Researcher: The target is a BIG2 domain-containing protein from Acidobacteriota: MNRKGLRFLGAFATLLYMLALAGCGHDQQLTSITVEPNTEDFGFPDPSLQVQLRALGHYIHPPVTKDITDQVTWATNTAAVATVSATGLLAPGGAACGDAQITATVRTNHSTADRPSTGAIITGSMTATVECP

The starting antibody Fv, numbered sequentially along each chain, is: VH: QVQLVQSGAEVKKPGSSVKVSCKASGGTFSRAAYSWVRQAPGQGLEYLGWIVVAYDNTKYNEKFKGRVTITADKSTSTAYMELSSLRSEDTAVYYCARLELVKGSRSYYPEYWGQGTMVTVSS VL: DVVMTQSPLSLPVTLGQPASISCRSSQSLVTGEGNTALYWFQQRPGQSPRRLIYKASNRDSGVPDRFSGSGSGTDFTLKISRVEAEDVGVYYCMQKRHSPATFGQGTKLEIK

Backbone model:
Amino acid sequence: MNRKGLRFLGAFATLLYMLALAGCGHDQQLTSITVEPNTEDFGFPDPSLQVQLRALGHYIHPPVTKDITDQVTWATNTAAVATVSATGLLAPGGAACGDAQITATVRTNHSTADRPSTGAIITGSMTATVECP
Amino acid sequence: QVQLVQSGAEVKKPGSSVKVSCKASGGTFSRAAYSWVRQAPGQGLEYLGWIVVAYDNTKYNEKFKGRVTITADKSTSTAYMELSSLRSEDTAVYYCARLELVKGSRSYYPEYWGQGTMVTVSS
Amino acid sequence: DVVMTQSPLSLPVTLGQPASISCRSSQSLVTGEGNTALYWFQQRPGQSPRRLIYKASNRDSGVPDRFSGSGSGTDFTLKISRVEAEDVGVYYCMQKRHSPATFGQGTKLEIK
């Protein structure tokens, strides 16, 4: 390669590098949460049964999926049927049978540099089932 | 070997109550759920409710709300079903069934049935 | 309440021949991970009910392998590959997915 070709390759590489850096000026946006497993059937109410849930955050700009299990707020709509810990540990509640909806939620003011919020509450869910006798 | 032995047949008048017992032998009484099912003469099966003994947790079929009470006595290893305000249509064989809670299992729970108790409601 | 509909209600069968009983639920009985809260019971004349099949397709302990259950969602089948004299009785499907648990009307199996 002559010196003119080397200068064009160097300038092109520098431009591509600078464009990559400019693209990092926007925080990623969380758009949805998937809870895994999506369903769990415990059978009969035995509170010693436990399942560790995972919360997967789906982001854009760029598209990426991250494990955010420790960053979501876990809740149950029916603790008598099934309970969930702050770390996503699911267990039968021991006091009722039926279904419980378990939710994993991120609120806007809990964002990090790589998880921007748009002022929305983003929720994923799963269903826990305890069989009736 | 688990066995369930129910109390004997009863003849009752309308408006009275009946309490059927279900004595368990074998297994661990508190590691079980007890269900009650009835069968009117020549008819199918109808679910009344259940108790999970360890948690003293009960659920009733809404059809019988306010008339059925299910209890368990750990000291005698006996489950009970009491039906109040009896009517002629409550004439049936009443069965207890035990579902044994197997630690760590989510797929298989042994099930045992009592011999049935005939309750006749007549004036 | 979930309605469980059995067909046929009367099933005369020749000894050694297969038998098939259908059960349909008014709602899905799926709980998750492929589990289905559908159970089959046998009641021989003068006896208490006995569970044959749990969770749609699993034989209970001591149940002969000529009995099999199949189906998912709302449609279920109990099959007996070779009917024996001891199989005479009434067969019930039952669901536990929705409270209260409910039974089908029963299918009376007889030897013709």
């Amino acid at each position: 390669m002559n010196r003119k070709g080397l200068r064009f390759l160097g300038a092109f590489a520098t431009l591509l590098y600078m464009l990559a850096l400019a693209g990092c000026g926007h925080d990623q946006q969380l758009t949805s949460i998937t809870v895994e497993p999506n369903t769990e059937d415990f059978g009969f109410p035995d509170p010693s049964l436990q399942v560790q849930l995972r919360a997967l955050g789906h982001y854009i700009h760029p598209p990426v999926t991250k494990d955010i299990t420790d960053q979501v707020t876990w809740a149950t709509n029916t603790a008598a049927v099934a309970t969930v810990s702050a770390t996503g540990l699911l267990a039968p509640g021991g006091a009722a049978c039926g279904d419980a909806q378990i939710t994993a939620t991120v609120r806007t003011n809990h964002s990090t540099a790589d998880r921007p919020s748009t002022g929305a509450i983003i929720t994923g869910s799963m269903t826990a089932t305890v069989e009736c006798p | 070997q688990v066995q369930l032995v129910q109390s004997g047949a009863e003849v009752k008048k309308p408006g009275s109550s009946v309490k059927v017992s279900c004595k368990a032998s074998g297994g661990t009484f508190s590691r079980a759920a007890y269900s009650w099912v009835r069968q009117a003469p020549g008819q199918g099966l109808e679910y009344l409710g259940w108790i999970v003994v360890a948690y003293d947790n009960t659920k009733y079929n809404e059809k019988f709300k306010g008339r059925v009470t299910i209890t368990a006595d750990k000291s005698t290893s006996t489950a009970y079903m009491e039906l109040s305000s009896l009517r002629s249509e409550d004439t049936a064989v009443y069965y207890c069934a035990r579902l044994e809670l197997v630690k760590g299992s989510r797929s298989y729970y042994p099930e045992y049935w009592g011999q049935g108790t005939m309750v006749t409601v007549s004036s | 309440d979930v309605v469980m509909t059995q067909s046929p209600l009367s099933l005369p069968v020749t000894l050694g021949q297969p038998a098939s009983i259908s059960c349909r639920s008014s709602q899905s009985l799926v709980t998750g991970e492929g589990n289905t809260a559908l159970y089959w019971f046998q009641q021989r004349p003068g006896q208490s009910p006995r569970r044959l099949i749990y969770k749609a397709s699993n034989r209970d302990s001591g149940v002969p392998d000529r009995f099999s259950g199949s189906g998912s969602g709302t449609d279920f089948t109990l099959k007996i590959s070779r009917v024996e004299a001891e199989d005479v009785g009434v067969y019930y499907c039952m669901q536990k997915r929705h409270s209260p648990a409910t039974f089908g009307q029963g299918t009376k199996l007889e030897i013709k």

Modeller: All structures and binding outcomes here are predictions, with no measurements behind them.

Researcher: Tighter or looser binding after the first step, heavy Ser105Thr?

Modeller: Neither, really, as predicted. Both serine and threonine at this CDR-H3 position lack steady target contact, so the extra methyl has little to offer. Serine stays.

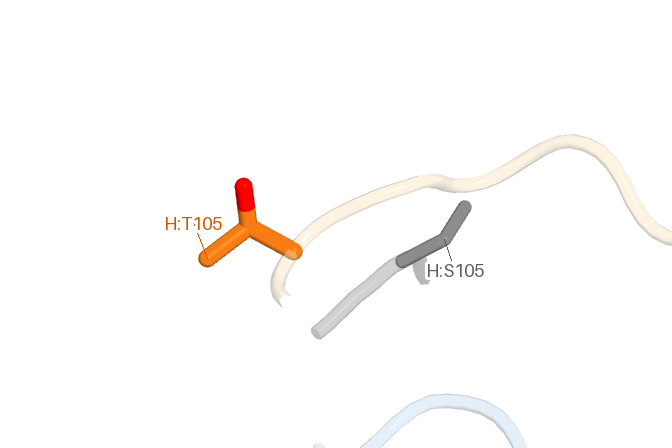
Heavy Ser105Thr, old side chain gray and new orange, with no target residue (blue in close-ups) near enough to draw. In every panel, a dashed line is a polar contact in that particular model; a bond that most other predictions lack is treated as absent in the text.

Researcher: Quick sanity check on light Thr31Tyr: gain, loss, or wash?

Modeller: A predicted wash. Both residues lie against target Thr129 from CDR-L1, but tyrosine hydrogen-bonds to target Glu131 instead of Asp41. Trading acidic partners apparently comes out even, and threonine stays.

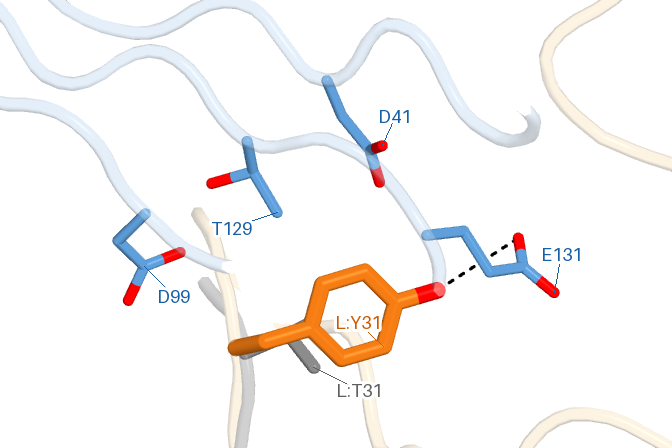
Light Thr31Tyr with target Asp41, Asp99, Thr129 and Glu131.

Researcher: Is heavy Leu101Asn neutral as far as binding goes?

Modeller: No, it's predicted to be beneficial, and it enters the working design. This CDR-H3 side chain becomes polar but rests on target Phe44 just as before, so the contacts don't explain the gain.

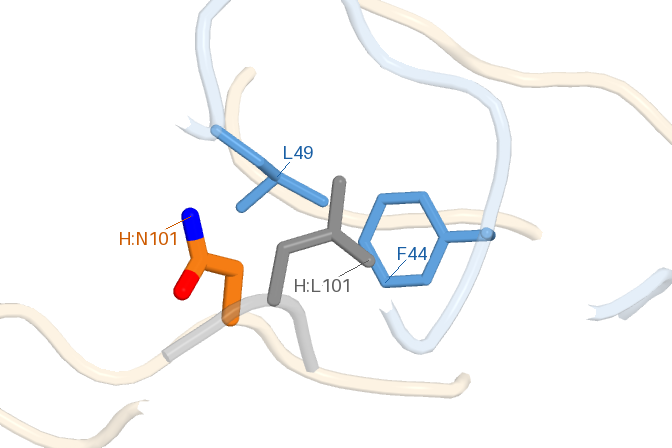
Heavy Leu101Asn with target Phe44 and Leu49.

Researcher: Light Glu33Ser would impair recognition of the target. True?

Modeller: Not true; predicted recognition improves, and serine is kept. In CDR-L1, glutamate touches target Thr39, Asp41 and Thr129, putting its negative charge beside the aspartate's. Serine still touches Thr39 and hydrogen-bonds to Thr129 through both backbone and side chain. Less repulsion and a closer polar fit probably both help.

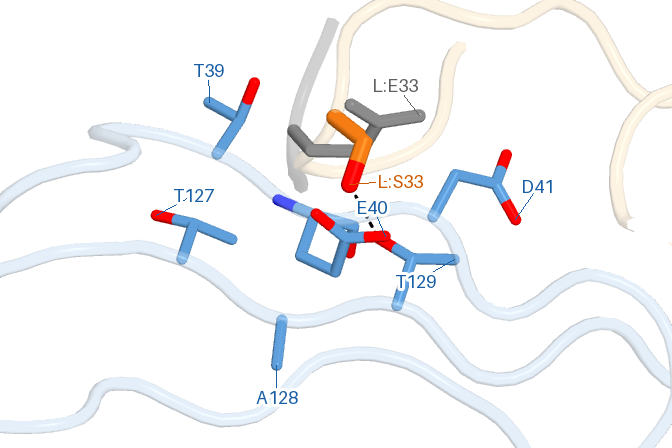
Light Glu33Ser with target Thr39, Glu40, Asp41 and Thr129.

Researcher: Tighter or looser after heavy Leu99Met with heavy Tyr109Met?

Modeller: Neither, in the predictions, so the pair is dropped. Within CDR-H3, heavy position 99 trades target Phe44 for Pro133, while heavy Met109 covers target Gly43 and Phe44 as tyrosine does. The nonpolar packing seems comparable.

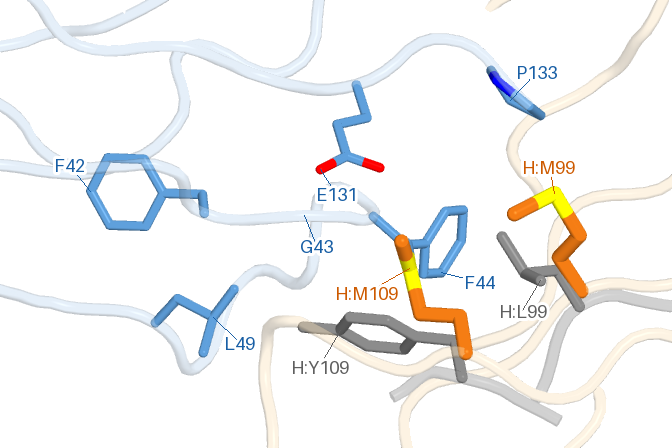
Heavy Leu99Met and Tyr109Met with target Gly43, Phe44 and Pro133.

Researcher: Heavy Ala54Met, heavy Tyr55His and light Lys96Met together: gain, loss, or wash?

Modeller: A predicted loss, and none is kept. In CDR-H2, heavy position 54 has no stable contact either way, while heavy His55 loses tyrosine's packing against target Asp46, Pro47 and Gly94. In CDR-L3, light Met96 retains target Pro133, reaches Glu131 and forms a backbone hydrogen bond with Cys132. Other contacts around target Phe44 and Pro133 also shift. Losing the tyrosine is a plausible cause, but this step doesn't isolate it.

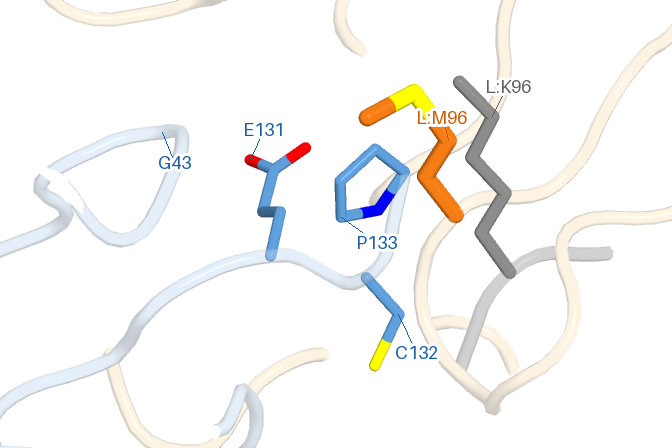
Light Lys96Met with target Glu131, Cys132 and Pro133.

Researcher: Is light Gly32Ile with light Lys96Phe a neutral change?

Modeller: No, it's predicted to be highly detrimental, and both are discarded. Beforehand, the light Gly32 backbone hydrogen-bonds to target Asp99, and light Lys96 lies against target Pro133. Afterward, the antibody can't be placed reliably. Branched isoleucine may not fit where glycine does, but there are no new contacts to judge by.

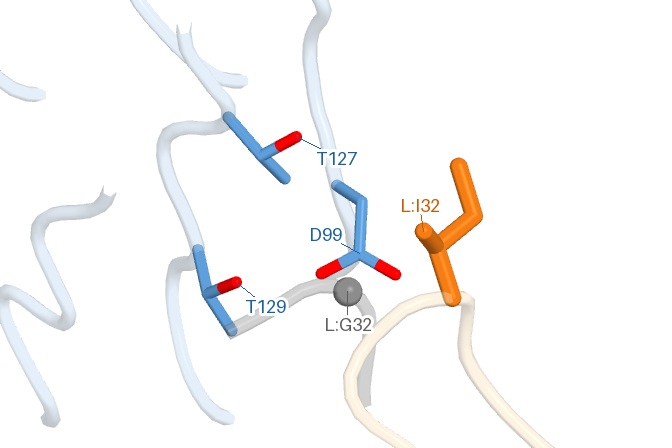
Light Gly32Ile with target Asp99, Thr127 and Thr129.

Researcher: Light Ser33Met would impair recognition. True?

Modeller: True, modelled recognition suffers, so serine stays. Methionine spreads over target Thr39, Glu40, Asp41 and Thr129 but loses serine's hydrogen bonds to Thr129. Being uncharged evidently isn't enough; the site seems to prefer a small hydrogen-bonding residue.

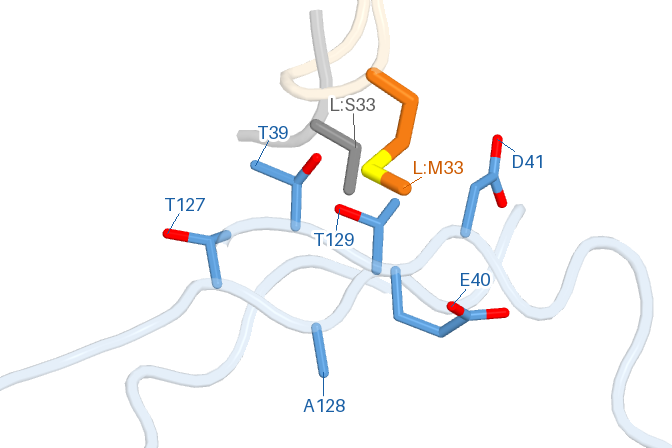
Light Ser33Met with target Thr39, Glu40, Asp41 and Thr129.

Researcher: Tighter or looser after heavy Leu99Ile with light Ser99Glu?

Modeller: Tighter, as computed, and both join the working design. Heavy position 99 shifts from target Phe44 to Pro133. In CDR-L3, light Ser99 has no lasting contact, whereas the longer glutamate reaches target Cys97 and Cys132. Heavy Asn101 also gains a hydrogen bond to the target Phe44 backbone. Either replacement, or both, could be responsible.

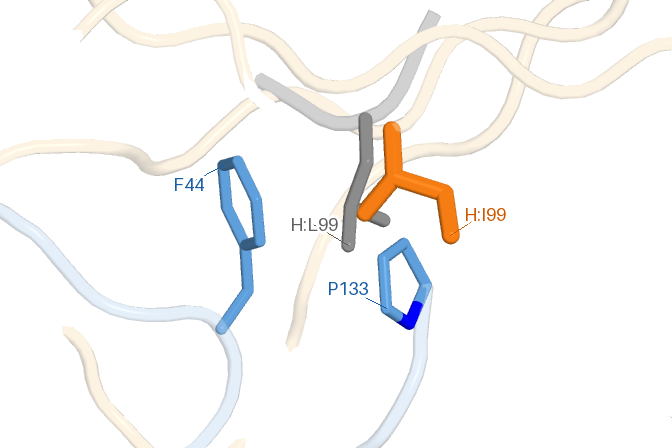
Heavy Leu99Ile with target Phe44 and Pro133.

Researcher: Quick check on heavy Arg31Glu: gain, loss, or wash?

Modeller: A wash in the predictions, so it isn't adopted. In CDR-H1, a salt bridge to target Asp46 becomes a meeting of like charges. That should cost something, but neighbouring contacts rearrange, and a new hydrogen bond from heavy Tyr55 to that aspartate may compensate.

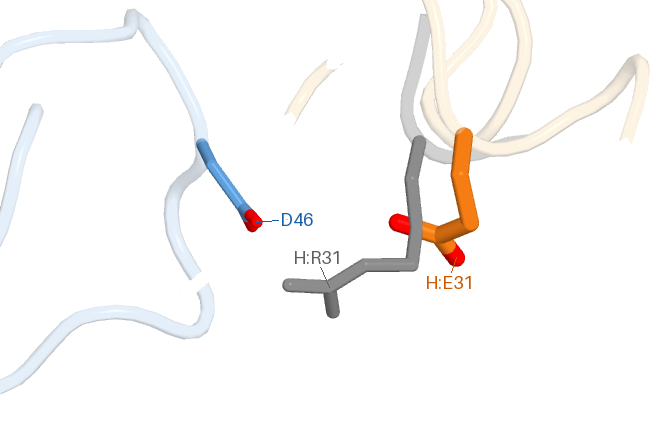
Heavy Arg31Glu with target Asp46.

Researcher: Is heavy Asn57Thr neutral for binding?

Modeller: Yes, predicted neutral, and the working design stands. In CDR-H2, asparagine hydrogen-bonds to the backbone of target Gly94 and Ala95. Threonine bonds only to Gly94 but sits against both, apparently a fair exchange.

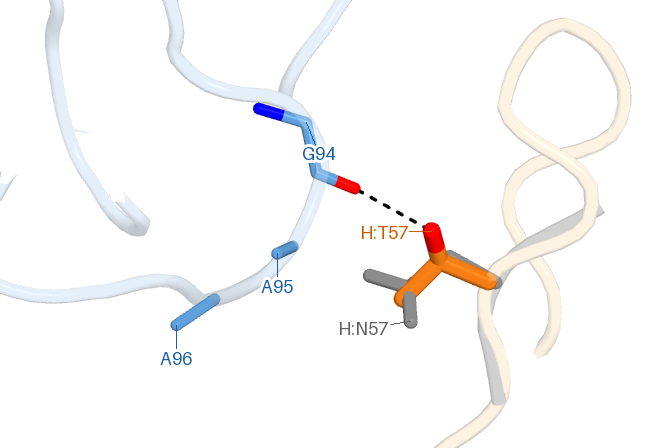
Heavy Asn57Thr with target Gly94, Ala95 and Ala96.

Researcher: Combining heavy Arg31Glu, heavy Asn57Thr and light Ala37Met would impair recognition. True?

Modeller: Not true; recognition is predicted to improve, and all three are kept. Heavy Glu31 gives up the salt bridge and only grazes target Phe44. Heavy Thr57 again keeps the hydrogen bond to target Gly94 and loses that to Ala95. In CDR-L1, light Met37 reaches target Glu131, where alanine has no steady contact. Elsewhere, heavy Lys59 meets target Ala96, and heavy Asn101 switches its hydrogen bond to target Asp46. Since each heavy replacement is neutral alone, methionine probably contributes, though it may need the others.

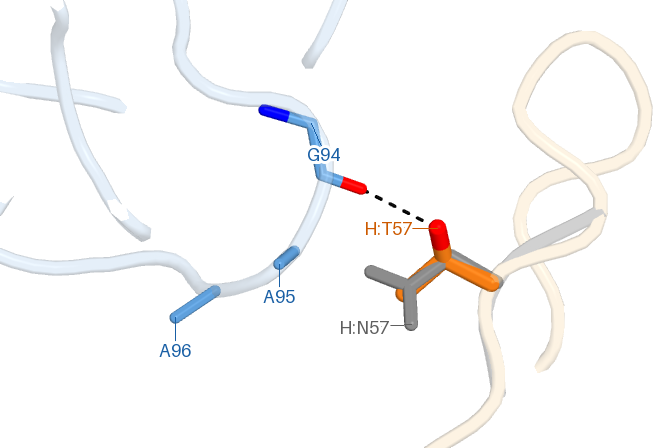
Heavy Asn57Thr in the combined variant, with target Gly94, Ala95 and Ala96.

Researcher: Tighter or looser after heavy Val52Trp with light Lys96Phe?

Modeller: Predicted binding is about the same, so neither stays. In CDR-H2, tryptophan keeps valine's contacts with target Phe44 and Pro45 and adds Gly94, Ala96, Cys97 and Val130. Phenylalanine, like lysine, touches target Cys132 and Pro133. Losses elsewhere, including light Ser33's hydrogen bond to the target Glu40 backbone, may offset the added packing. Phenylalanine being tolerated here points toward light Gly32Ile in the earlier large loss, although the surrounding sequence differs.

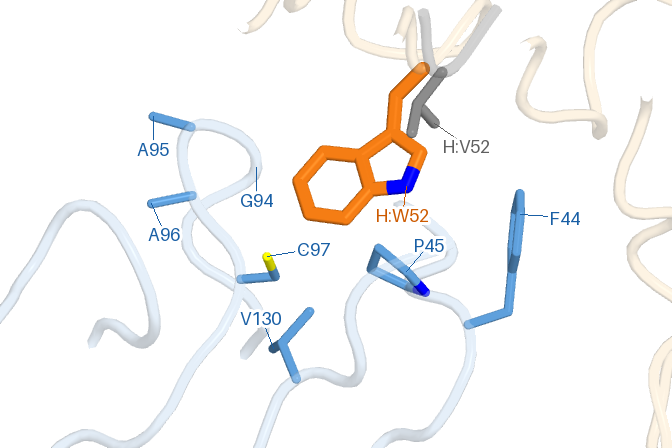
Heavy Val52Trp with target Phe44, Pro45, Gly94, Ala96, Cys97 and Val130.

Researcher: Heavy Ala33Thr with heavy Tyr55His: gain, loss, or wash?

Modeller: A predicted loss, and both are dropped. In CDR-H1, threonine keeps alanine's contacts with target Phe44 and Pro133. Tyrosine spans target Pro45, Asp46, Pro47 and Gly94, while the smaller histidine only touches Pro47 and hydrogen-bonds to Asp46. Some packing elsewhere goes too. Both steps containing this histidine fare worse, suggesting the broader ring matters, though it is never replaced alone.

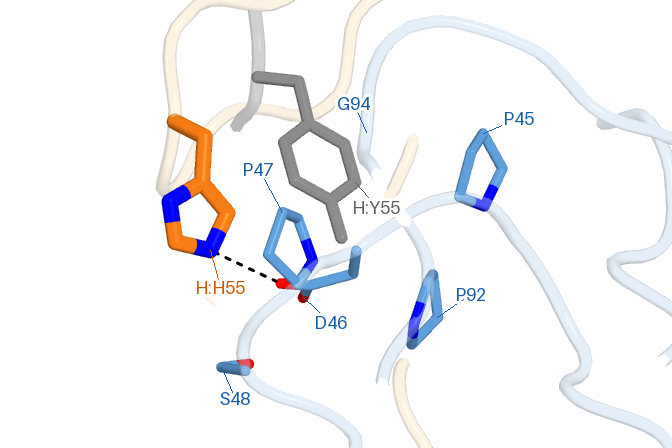
Heavy Tyr55His with target Pro45, Asp46, Pro47 and Gly94.

Researcher: Which design is best overall?

Modeller: The one carrying heavy Arg31Glu, Asn57Thr, Leu99Ile and Leu101Asn, plus light Glu33Ser, Ala37Met and Ser99Glu. It is predicted to be far better than the start, with a confidently modelled interface: VH: QVQLVQSGAEVKKPGSSVKVSCKASGGTFSEAAYSWVRQAPGQGLEYLGWIVVAYDTTKYNEKFKGRVTITADKSTSTAYMELSSLRSEDTAVYYCARIENVKGSRSYYPEYWGQGTMVTVSS VL: DVVMTQSPLSLPVTLGQPASISCRSSQSLVTGSGNTMLYWFQQRPGQSPRRLIYKASNRDSGVPDRFSGSGSGTDFTLKISRVEAEDVGVYYCMQKRHEPATFGQGTKLEIK

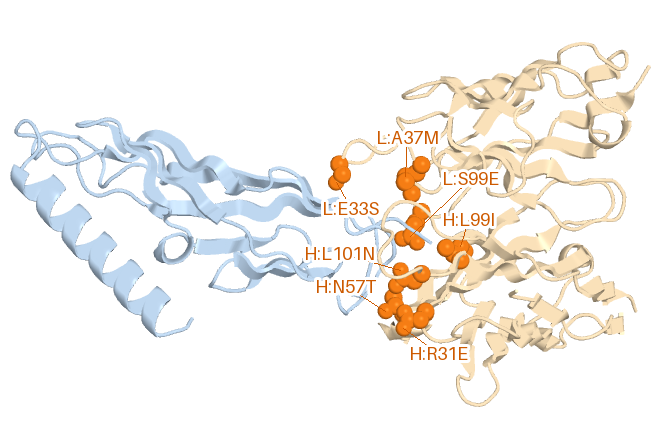
The final complex, target pale blue and binder pale orange, with side chains that differ from the start as orange spheres.

Researcher: What does this target want from a binder?

Modeller: The predictions favor nonpolar and aromatic cover over target Phe44, Pro45, Pro47 and Pro133, supplied by heavy Ala33, Trp50, Val52, Tyr55, Ile99 and Tyr109. Positive partners meet the acids: heavy Arg106, light Arg97 and light Lys55 pair with target Glu40, Asp99 and Glu131, respectively. Compact polar residues suit light 33 and heavy 101, and longer side chains at light 37 and 99 appear useful in combination.

They disfavor glutamate or methionine at light 33 and, less certainly, bulk at light Gly32 or histidine at heavy 55. Touching more of the target does not by itself improve predicted binding.